# Shaping a nanobody against a bacterial HEAT repeat protein

How can a nanobody grip a surface that mixes oily and charged groups? This site, on a bacterial HEAT repeat domain-containing protein, sets hydrophobic side chains among acidic and other polar ones, across helices and loops. A binder must cover the former without burying the latter unpartnered.

Target sequence: MVKVDIYRSVLRELEDWDQYLLDESCLPGPRANLELIKAVAEEGTEERFMNYLSLDSAIAPFGSAAEFLPICGVVGLGSLIAQGRVELLELLRSFSSDIRWRIREGVAIALQRIGESNIHVLLNEMAEWSEGSLLEKRSVVAALCEPKLLNHQKHINVVLQVLDKITFNIISEQNRKSNDFKILRKSLGYGWSVVVAADPEDGKKYMEKWLAHDDKDIRWIMKENLRKKRLEKMDLDWTRRWKAELGVN

Starting nanobody: QVQLQESGGGLVMTGGSLRLSCAVSGRTSNLAAMAWFRQAPGKEREFVSGMYLAVGRTYSADSVKDRFTISRDKTKNTVYLQMNSLKPEDTAVYYCAAAPYIRGGGRIDESTFTYWGQGTQVTVSS

A model of the two together, with the target as the first chain:
């Protein structure tokens, strides 16, 4: 984007990135400066990213401007991995469970950058994370359910299989009251809508078995997806029929 | 590639004050943390006070946190240790240290630091 290029030019001429990043972070606030994060990911060094990643929640707490630096570190790690540093995927994975939700969002952005560079690296890694913790599964949903990655039917079919597996695992989850479970469930509450809209033919077939399921959390997930305008735009009659079936207004 | 030079040490009476300086030169753009350590005769080197440079957050050992303050002047590339209410047990060689990165969880200990100054003697007389 043009704004990212402007930030990149500024960073190339700055002596003190840290103060500039804190000042321009838009934190505290509802949305961090994503364009600046992308510019840092493209212009920063590995040493800078590692320094930022070392800033834990005691040092760079949730909601503070300081939180912006570890976000930049995580997305920067994604740039290094996209450039071939695949050994860093384990480090990136460790941030999927950060207590700060913006750091976890940074992991999703990093994964999407990796997928833009090499979708096969992303899909292979997400297969492993999909068998991990609730928050690792959440990262899989957040990364893969991105329209800009859903360009080829064979890749969309892999994503449908991964979503199907993660959704099935909801049924056997032992602690459904945990915050981590609710975070995963929330991501599934939009993720189906994104993937189904990208491939309506196969996507509807996968989603319909879950739409018919009577598990309370599966029903919650399906109702949330049906509320997304994305599905109405894809197929209004299909969406209204299932909304009526599940009692969604 | 980073050089650290301490100054400001000397002899001071109990209850007095002293300010140590650490001039930082070389390639300083990638430093994550700076700290002061001290070593009394016959004892192991111990952490005194540190700063996470990107966010300016500081912390100090419990024994000095009410009396010592670490600070930084970016324009002079200098880190300071202001030492107030000095006691004889503060007598030590004080070292400035710098780290290019901080590993796992942001903890600062002696192994974190790659670059060290030569030290400056502080002697507190009764």
């Amino acid at each position: 984007m043009v704004k990212v290029d402007i930030y990149r030019s500024v960073l190339r001429e700055l002596e003190d990135w840290d103060q500039y990043l804190l000042d321009e972070s838009c934190l505290p606030g509802p949305r961090a400066n994503l364009e600046l994060i992308k510019a840092v990911a493209e212009e920063g060094t590995e040493e800078r990213f590692m320094n930022y990643l070392s800033l834990d929640s005691a040092i760079a707490p949730f909601g503070s401007a300081a939180e912006f630096l570890p976000i930049c570190g995580v997305v920067g790690l994604g740039s290094l991995i996209a450039q071939g540093r695949v050994e860093l995927l384990e480090l990136l994975r460790s941030f999927s469970s950060d207590i700060r939700w913006r750091i976890r969002e940074g992991v999703a952005i990093a994964l999407q950058r990796i997928g833009e560079s090499n979708i096969h690296v992303l899909l292979n890694e997400m297969a492993e994370w999909s068998e991990g913790s609730l928050l690792e599964k959440r990262s899989v949903v957040a990364a893969l359910c991105e329209p800009k990655l859903l360009n080829h039917q064979k890749h969309i079919n892999v994503v449908l299989q991964v979503l199907d597996k993660i959704t099935f695992n909801i049924i056997s989850e032992q602690n459904r009251k945990s915050n981590d479970f609710k975070i995963l469930r929330k991501s599934l509450g939009y993720g189906w809508s994104v993937v189904v809209a990208a491939d309506p033919e196969d996507g509807k077939k996968y989603m319909e078995k879950w739409l018919a399921h009577d598990d309370k959390d599966i029903r919650w997930i399906m109702k949330e997806n049906l509320r997304k305008k994305r599905l109405e735009k894809m197929d209004l009659d299909w969406t209204r029929r299932w909304k009526a079936e599940l009692g969604v207004n | 590639q980073v050089q650290l030079q301490e100054s400001g040490g000397g002899l001071v009476m109990t209850g007095g004050s002293l300010r140590l300086s650490c001039a930082v030169s070389g390639r300083t753009s990638n430093l994550a943390a700076m700290a002061w350590f001290r070593q009394a005769p016959g004892k192991e080197r111990e952490f005194v006070s540190g700063m996470y440079l990107a966010v300016g957050r500081t912390y100090s050992a419990d024994s000095v946190k009410d009396r010592f303050t670490i600070s930084r002047d970016k324009t002079k590339n200098t880190v300071y240790l202001q030492m107030n209410s000095l006691k004889p047990e503060d007598t030590a060689v004080y070292y400035c240290a710098a780290a290019p990165y901080i590993r796992g969880g942001g903890r600062i200990d002696e192994s974190t630091f790659t670059y060290w100054g030569q030290g400056t003697q502080v002697t507190v007389s009764s």

All structures and outcomes here are computed predictions, and none has been checked by experiment. Numbering runs sequentially along each chain, not by an antibody scheme. Each round changes the template, the best design so far, beginning with the starting nanobody. CDR1, CDR2 and CDR3 are its binding loops.

## Round 1

Problem: Would a variant with alanine 32 to leucine, tyrosine 52 to tryptophan, arginine 57 to histidine and isoleucine 102 to arginine outcompete the template?

Solution: No, it is predicted to lose. In the template, Ala32 rests on target Asn51, Tyr52 and Arg57 on target Ile59, and Ile102 on target Ser54. Larger side chains may crowd these contacts, but the variant has no reliable placement, and no single change can be blamed.

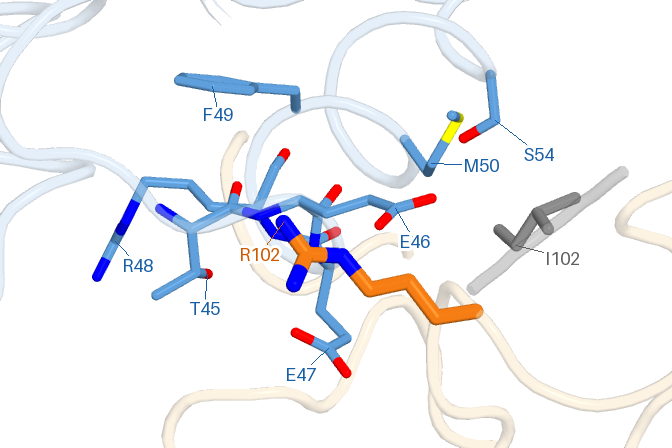
Isoleucine 102 to arginine, overlaid on the earlier pose near target Met50 and Ser54, with the old side chain gray, the new one orange and target residues blue. Dashes in these pictures mark polar contacts in a single prediction; the text follows the consensus of the predictions, so the two can differ.

## Round 2

Problem: Rate glutamate 110 to proline as positive, negative or null for affinity.

Solution: Strongly positive, by prediction, and this becomes the template. Neither residue at this CDR3 position keeps contact with the target, yet the pose shifts. Backbone hydrogen bonds to target Asn51 pass from Asn30 and Pro100 to Ser29 and Leu31, and binder Tyr52 gains packing against target Ser54. Proline may stiffen the loop, or removing a negative charge may help near an acidic site.

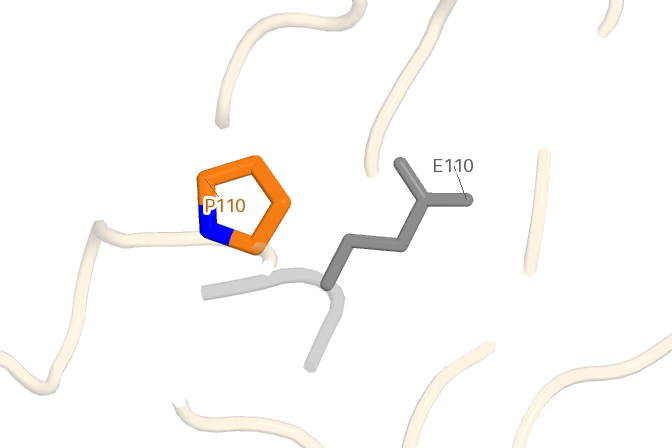
Glutamate 110 to proline, with no target residue close enough to draw.

## Round 3

Problem: Would you expect leucine 31 to proline to loosen the binder's hold?

Solution: Yes, the modelled hold loosens. Leu31 in CDR1 makes a backbone hydrogen bond to target Asn51, whereas proline, which lacks an amide hydrogen, only grazes it. Ser29 also loses its bond to that residue, and new hydrogen bonds from binder Asn30 and Lys74 apparently do not compensate.

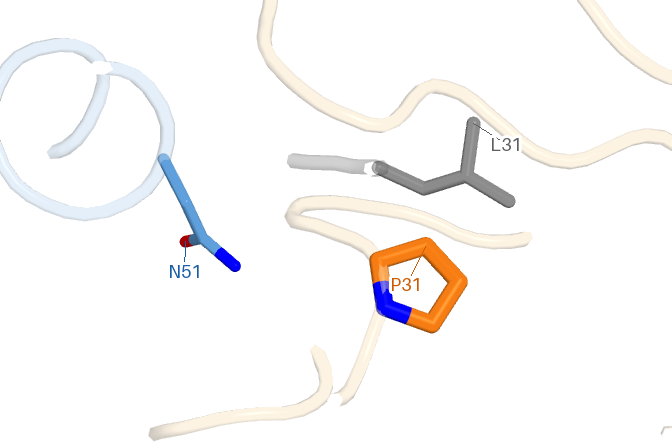
Leucine 31 to proline beside target Asn51.

## Round 4

Problem: Evaluate the effect of tyrosine 52 to isoleucine on affinity.

Solution: Predicted affinity falls sharply. The binder's Tyr52, in CDR2, lies against target Ser54, Leu55 and Ile59, and with isoleucine no dependable pose emerges. A shorter, branched side chain probably cannot cover the same patch, so hydrophobicity alone seems insufficient.

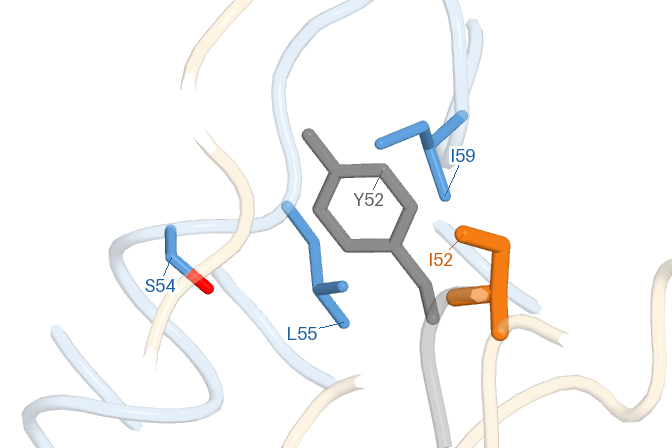
Tyrosine 52 to isoleucine near target Ser54, Leu55 and Ile59.

## Round 5

Problem: Would a variant with leucine 31 to proline, tyrosine 101 to tryptophan and glycine 105 to arginine outcompete the template?

Solution: Yes, plausibly it would, and the predicted gain makes it the template. In CDR3, Trp101 keeps tyrosine's packing on target Met50, Leu53 and Ser54, and its larger ring also reaches Leu91. Binder Arg103 gains a hydrogen bond to target Ser94, while Arg105, like the glycine, has no lasting contact. Pro31 again gives up the bond to target Asn51. Since it hurts alone, the benefit presumably involves one or both of the other changes.

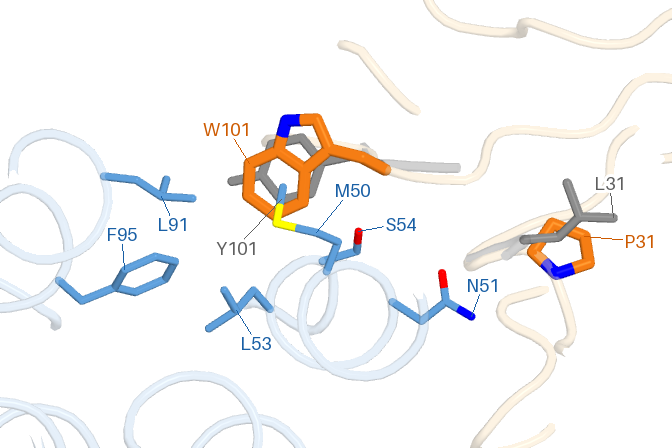
Tyrosine 101 to tryptophan and leucine 31 to proline near target Met50, Asn51, Leu53 and Leu91.

## Round 6

Problem: Rate the combination of tyrosine 52 to histidine, arginine 103 to leucine, glycine 104 to histidine and arginine 107 to serine as positive, negative or null for affinity.

Solution: Strongly negative, the prediction says, with no credible pose. The changes remove the tyrosine's packing, Arg103's hydrogen bond to target Ser94 and Arg107's salt bridge to target Asp56. They also add bulk where Gly104 brushes that aspartate. Any of these could contribute.

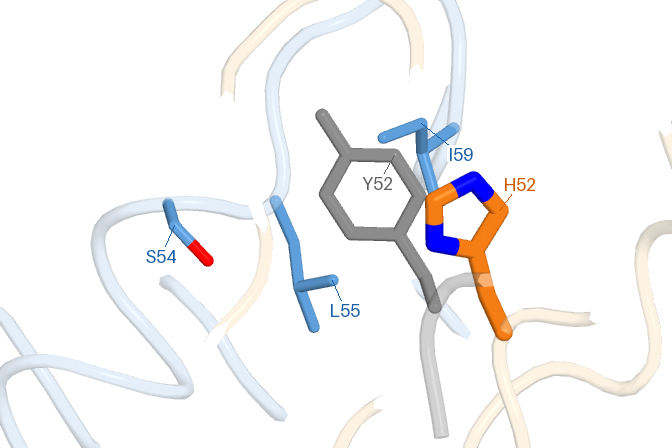
Tyrosine 52 to histidine near target Ser54, Leu55 and Ile59.

## Round 7

Problem: Would you expect alanine 54 to arginine to loosen the binder's hold?

Solution: Yes, the computed hold loosens greatly. Ala54 in CDR2 sits against the target's Asp18 and Tyr52. Arginine might seem a natural partner for the aspartate, but the variant finds no convincing placement. A space that suits a methyl group probably cannot take so long a side chain.

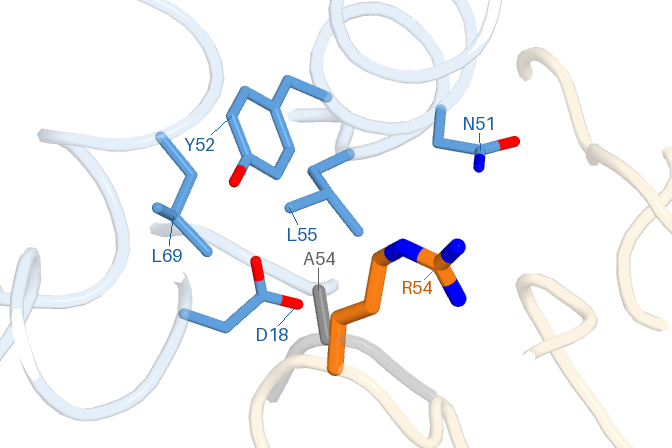
Alanine 54 to arginine near target Asp18, Tyr52 and Leu55.

## Round 8

Problem: Evaluate the joint effect on affinity of alanine 54 to arginine, valine 55 to methionine, proline 100 to tyrosine and tryptophan 101 to tyrosine.

Solution: Predicted affinity drops steeply, and the pose becomes uncertain. In the template, Val55 nestles against target Leu55 and Ala66, Pro100 skims target Met50, Asn51 and Ser54, and Trp101 extends to target Leu91. Arg54 alone causes a large loss, so little can be inferred about its companions.

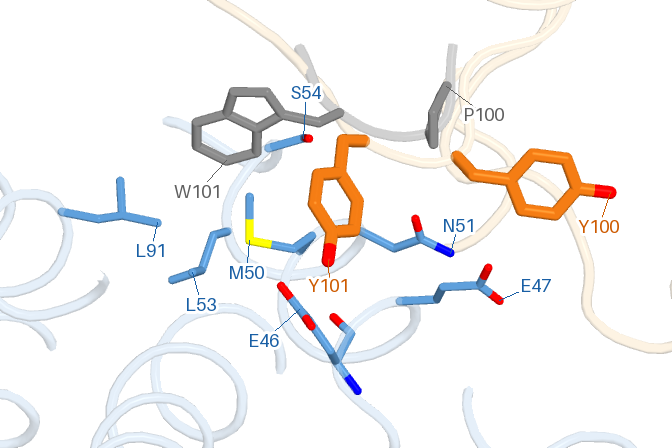
Tryptophan 101 to tyrosine and proline 100 to tyrosine, overlaid on the earlier pose near target Met50, Asn51 and Leu91.

## Round 9

Problem: Would a variant with asparagine 30 to serine, proline 31 to isoleucine, tryptophan 101 to tyrosine and threonine 112 to glycine outcompete the template?

Solution: Yes, it is predicted to win, and it becomes the template. Ser30 gives up Asn30's backbone bond to target Asn51, but Ser29 regains one. Position 31 still only brushes that residue, and position 112 stays out of steady contact. Tyr101 loses target Leu91, so that extra reach seems dispensable. Binder Arg103 trades its bond to target Ser94 for one to the Leu53 backbone, plus packing on Ser54. This rearrangement may explain the gain, though no change is isolated.

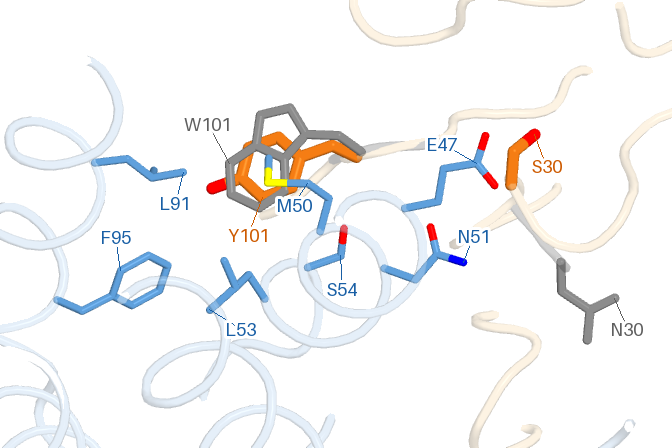
Tryptophan 101 to tyrosine and asparagine 30 to serine near target Glu47, Met50, Asn51 and Leu53.

## Round 10

Problem: Rate the combination of arginine 27 to histidine, isoleucine 31 to phenylalanine and arginine 107 to tyrosine as positive, negative or null for affinity.

Solution: Most likely negative, with a large predicted loss. Arg27 and Arg107 form salt bridges to target Glu47 and Asp56 respectively, which largely uncharged replacements cannot reproduce. Phe31 adds bulk beside target Asn51. Lost charge pairing is a plausible cause, but no trustworthy pose is available to confirm it.

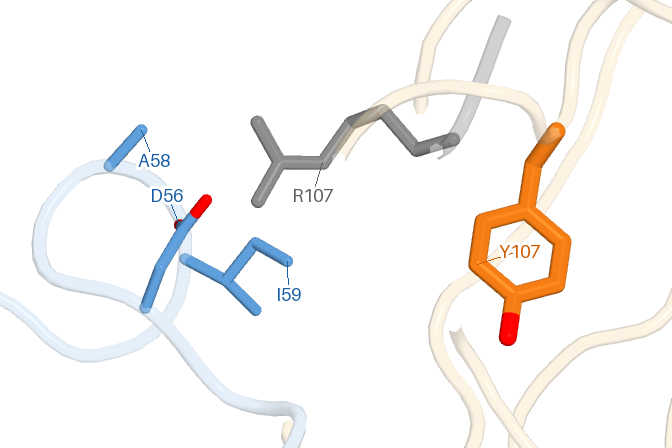
Arginine 107 to tyrosine near target Asp56, Ala58 and Ile59.

## Round 11

Problem: Would you expect isoleucine 31 to lysine, tyrosine 52 to isoleucine, alanine 54 to threonine and arginine 103 to lysine together to loosen the binder's hold?

Solution: Yes, it is expected to loosen severely, and the placement becomes unreliable. Ile52, already costly alone on an earlier template, may be explanation enough. Arg103 also pairs with target Asp98, bonds to the Leu53 backbone and lies along Ser54, Asp56 and Phe95. Lysine keeps the charge but lacks the flat guanidinium group that may support this network. The effects of Lys31 and Thr54 remain unresolved.

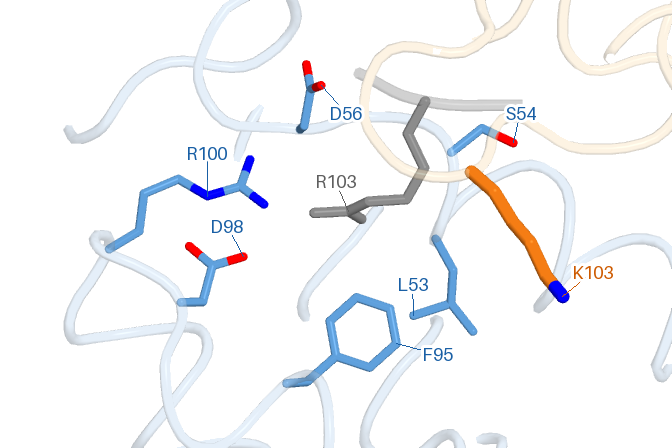
Arginine 103 to lysine, overlaid on the earlier pose near target Leu53, Phe95, Asp98 and Arg100.

## Round 12

Problem: Evaluate the joint effect on affinity of serine 29 to glycine, serine 30 to threonine, tyrosine 52 to tryptophan and isoleucine 102 to valine.

Solution: Computed affinity decreases greatly, with no well-defined pose. Ser29 and Ile102 bond through their backbones to target Asn51 and Ser54 respectively, which their replacements could in principle still do, and Ser30 makes only slight contact. Tryptophan may fit the tyrosine's patch poorly, or glycine may make CDR1 too flexible.

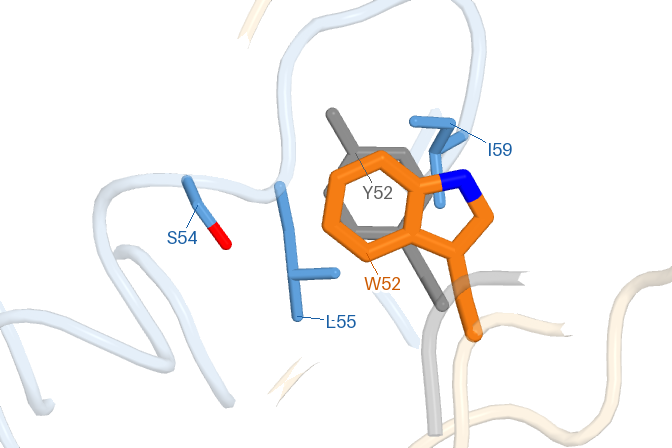
Tyrosine 52 to tryptophan near target Ser54, Leu55 and Ile59.

## Round 13

Problem: Would a variant with tyrosine 52 to alanine, valine 55 to leucine, tyrosine 101 to phenylalanine and arginine 107 to lysine outcompete the template?

Solution: No, it is predicted to lose heavily and has no secure placement. Phe101 keeps a ring for target Met50 and Leu53, Lys107 keeps a charge for target Asp56, and binder Leu55 is only slightly larger than valine. Ala52 strips away the ring covering target Leu55 and Ile59, making it the likeliest, though unproven, cause.

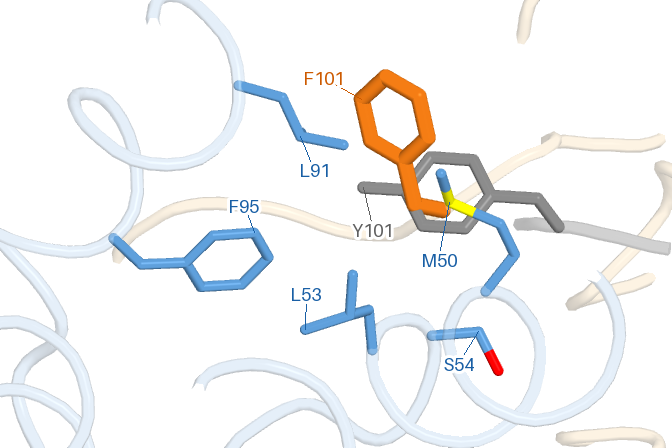
Tyrosine 101 to phenylalanine near target Met50, Leu53 and Ser54.

## Round 14

Problem: Rate arginine 57 to histidine as positive, negative or null for affinity.

Solution: Null, as far as the prediction can tell, so the template stays. Histidine at this CDR2 position loses arginine's hydrogen bond to the backbone of target Ile59 but still rests against that residue. The bond therefore seems to add little, perhaps because water can replace it.

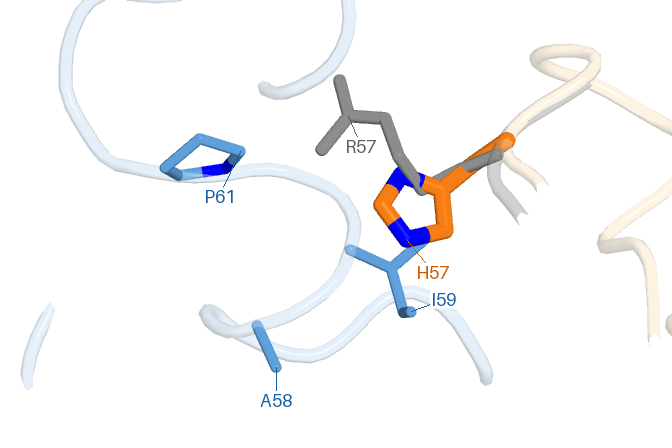
Arginine 57 to histidine near target Ala58, Ile59 and Pro61.

## Round 15

Problem: Would you expect isoleucine 31 to leucine, arginine 103 to proline, arginine 105 to proline and glycine 106 to lysine together to loosen the binder's hold?

Solution: Yes, the predicted hold is far looser, and no clear pose remains. Ile31 contacts the target only lightly, and Arg105 and Gly106 have no steady contact. Proline cannot replace Arg103's salt bridge to target Asp98, and the new prolines may also distort CDR3.

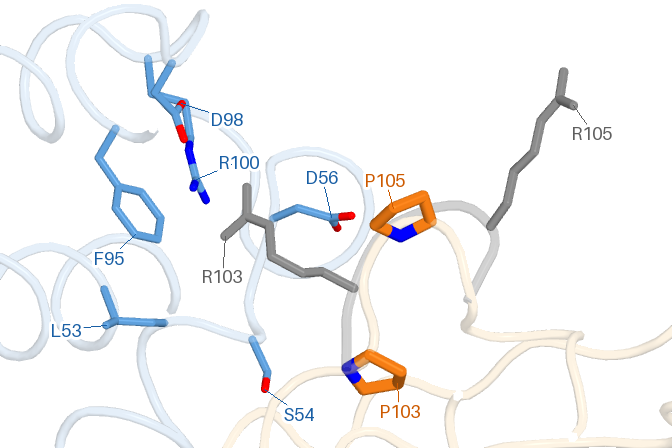
Arginines 103 and 105 to proline, overlaid on the earlier pose near target Asp56, Phe95 and Asp98.

## Round 16

Problem: Evaluate the effect of valine 55 to phenylalanine on affinity.

Solution: Modelled affinity decreases sharply. Val55 fits against target Leu55 and Ala66, while the phenylalanine variant cannot be placed with confidence. Both side chains are hydrophobic, so the ring's size or shape is the probable obstacle.

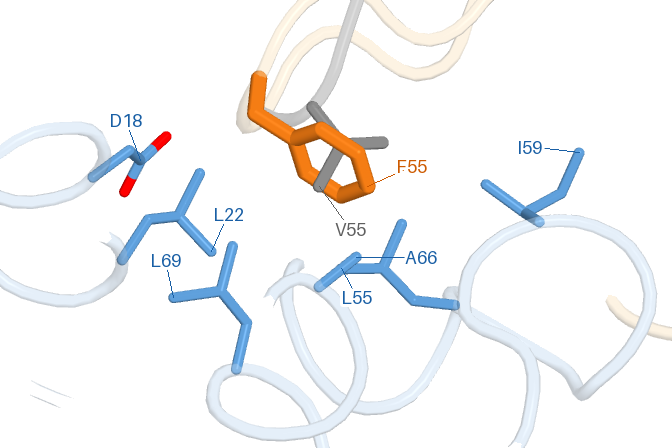
Valine 55 to phenylalanine near target Leu55, Ile59, Ala66 and Leu69.

## Round 17

Problem: Would the alanine 32 to glycine variant outcompete the template?

Solution: No, plausibly it would lose, as predicted binding is weaker. Ala32 in CDR1 presses on target Asn51, which glycine hardly reaches. Ser29 loses its bond there, and Tyr101 shifts its packing from target Leu53 and Ser54 to Asn51. The methyl group seems to help keep both loops in position.

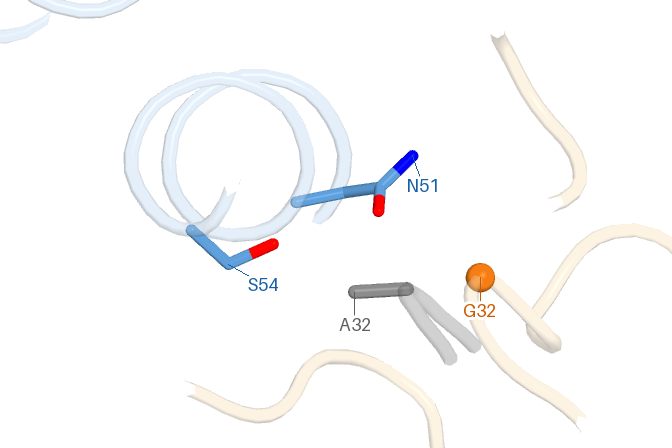
Alanine 32 to glycine near target Asn51 and Ser54.

## What this target wants

The best design is the template from round 9, with a confidently modelled interface and predicted binding far better than at the start. It carries Ser30, Ile31, Arg105, Pro110 and Gly112 as its changes.

Final nanobody: QVQLQESGGGLVMTGGSLRLSCAVSGRTSSIAAMAWFRQAPGKEREFVSGMYLAVGRTYSADSVKDRFTISRDKTKNTVYLQMNSLKPEDTAVYYCAAAPYIRGRGRIDPSGFTYWGQGTQVTVSS

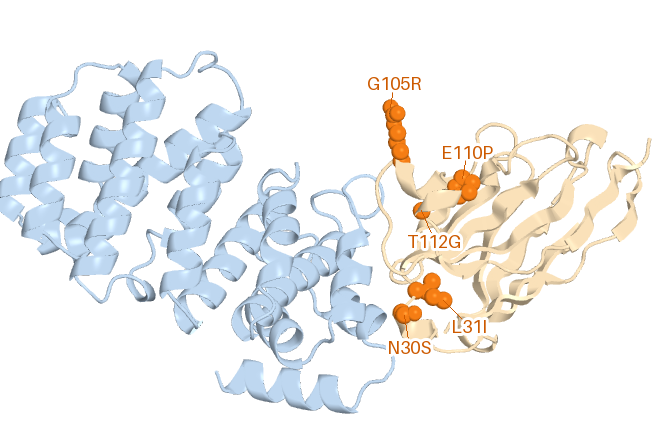
The final complex, with the target pale blue, the binder pale orange and side chains that differ from the start as orange spheres.

The predictions favor close-fitting contacts around target Asn51 to Ile59. In the binder, that means tyrosine at 52, an aromatic ring at 101, and compact side chains at Ala32, Ala54 and Val55. Ser29, Ile102 and Gly104 supply backbone hydrogen bonds, and Pro110 appears to help indirectly. Position 57 accepts arginine or histidine.

They also favor positive partners for the target's acids: Arg27 for Glu47, Lys74 for Asp16, Arg103 for Asp98 (despite nearby target Arg100) and Arg107 for Asp56. The evidence here is less direct, since these arginines are changed only in combinations and Lys74 never is.

The changes to avoid, by prediction, are replacing binder Tyr52, putting bulky side chains at 54 or 55, trimming Ala32 to glycine and introducing proline at 31 on its own.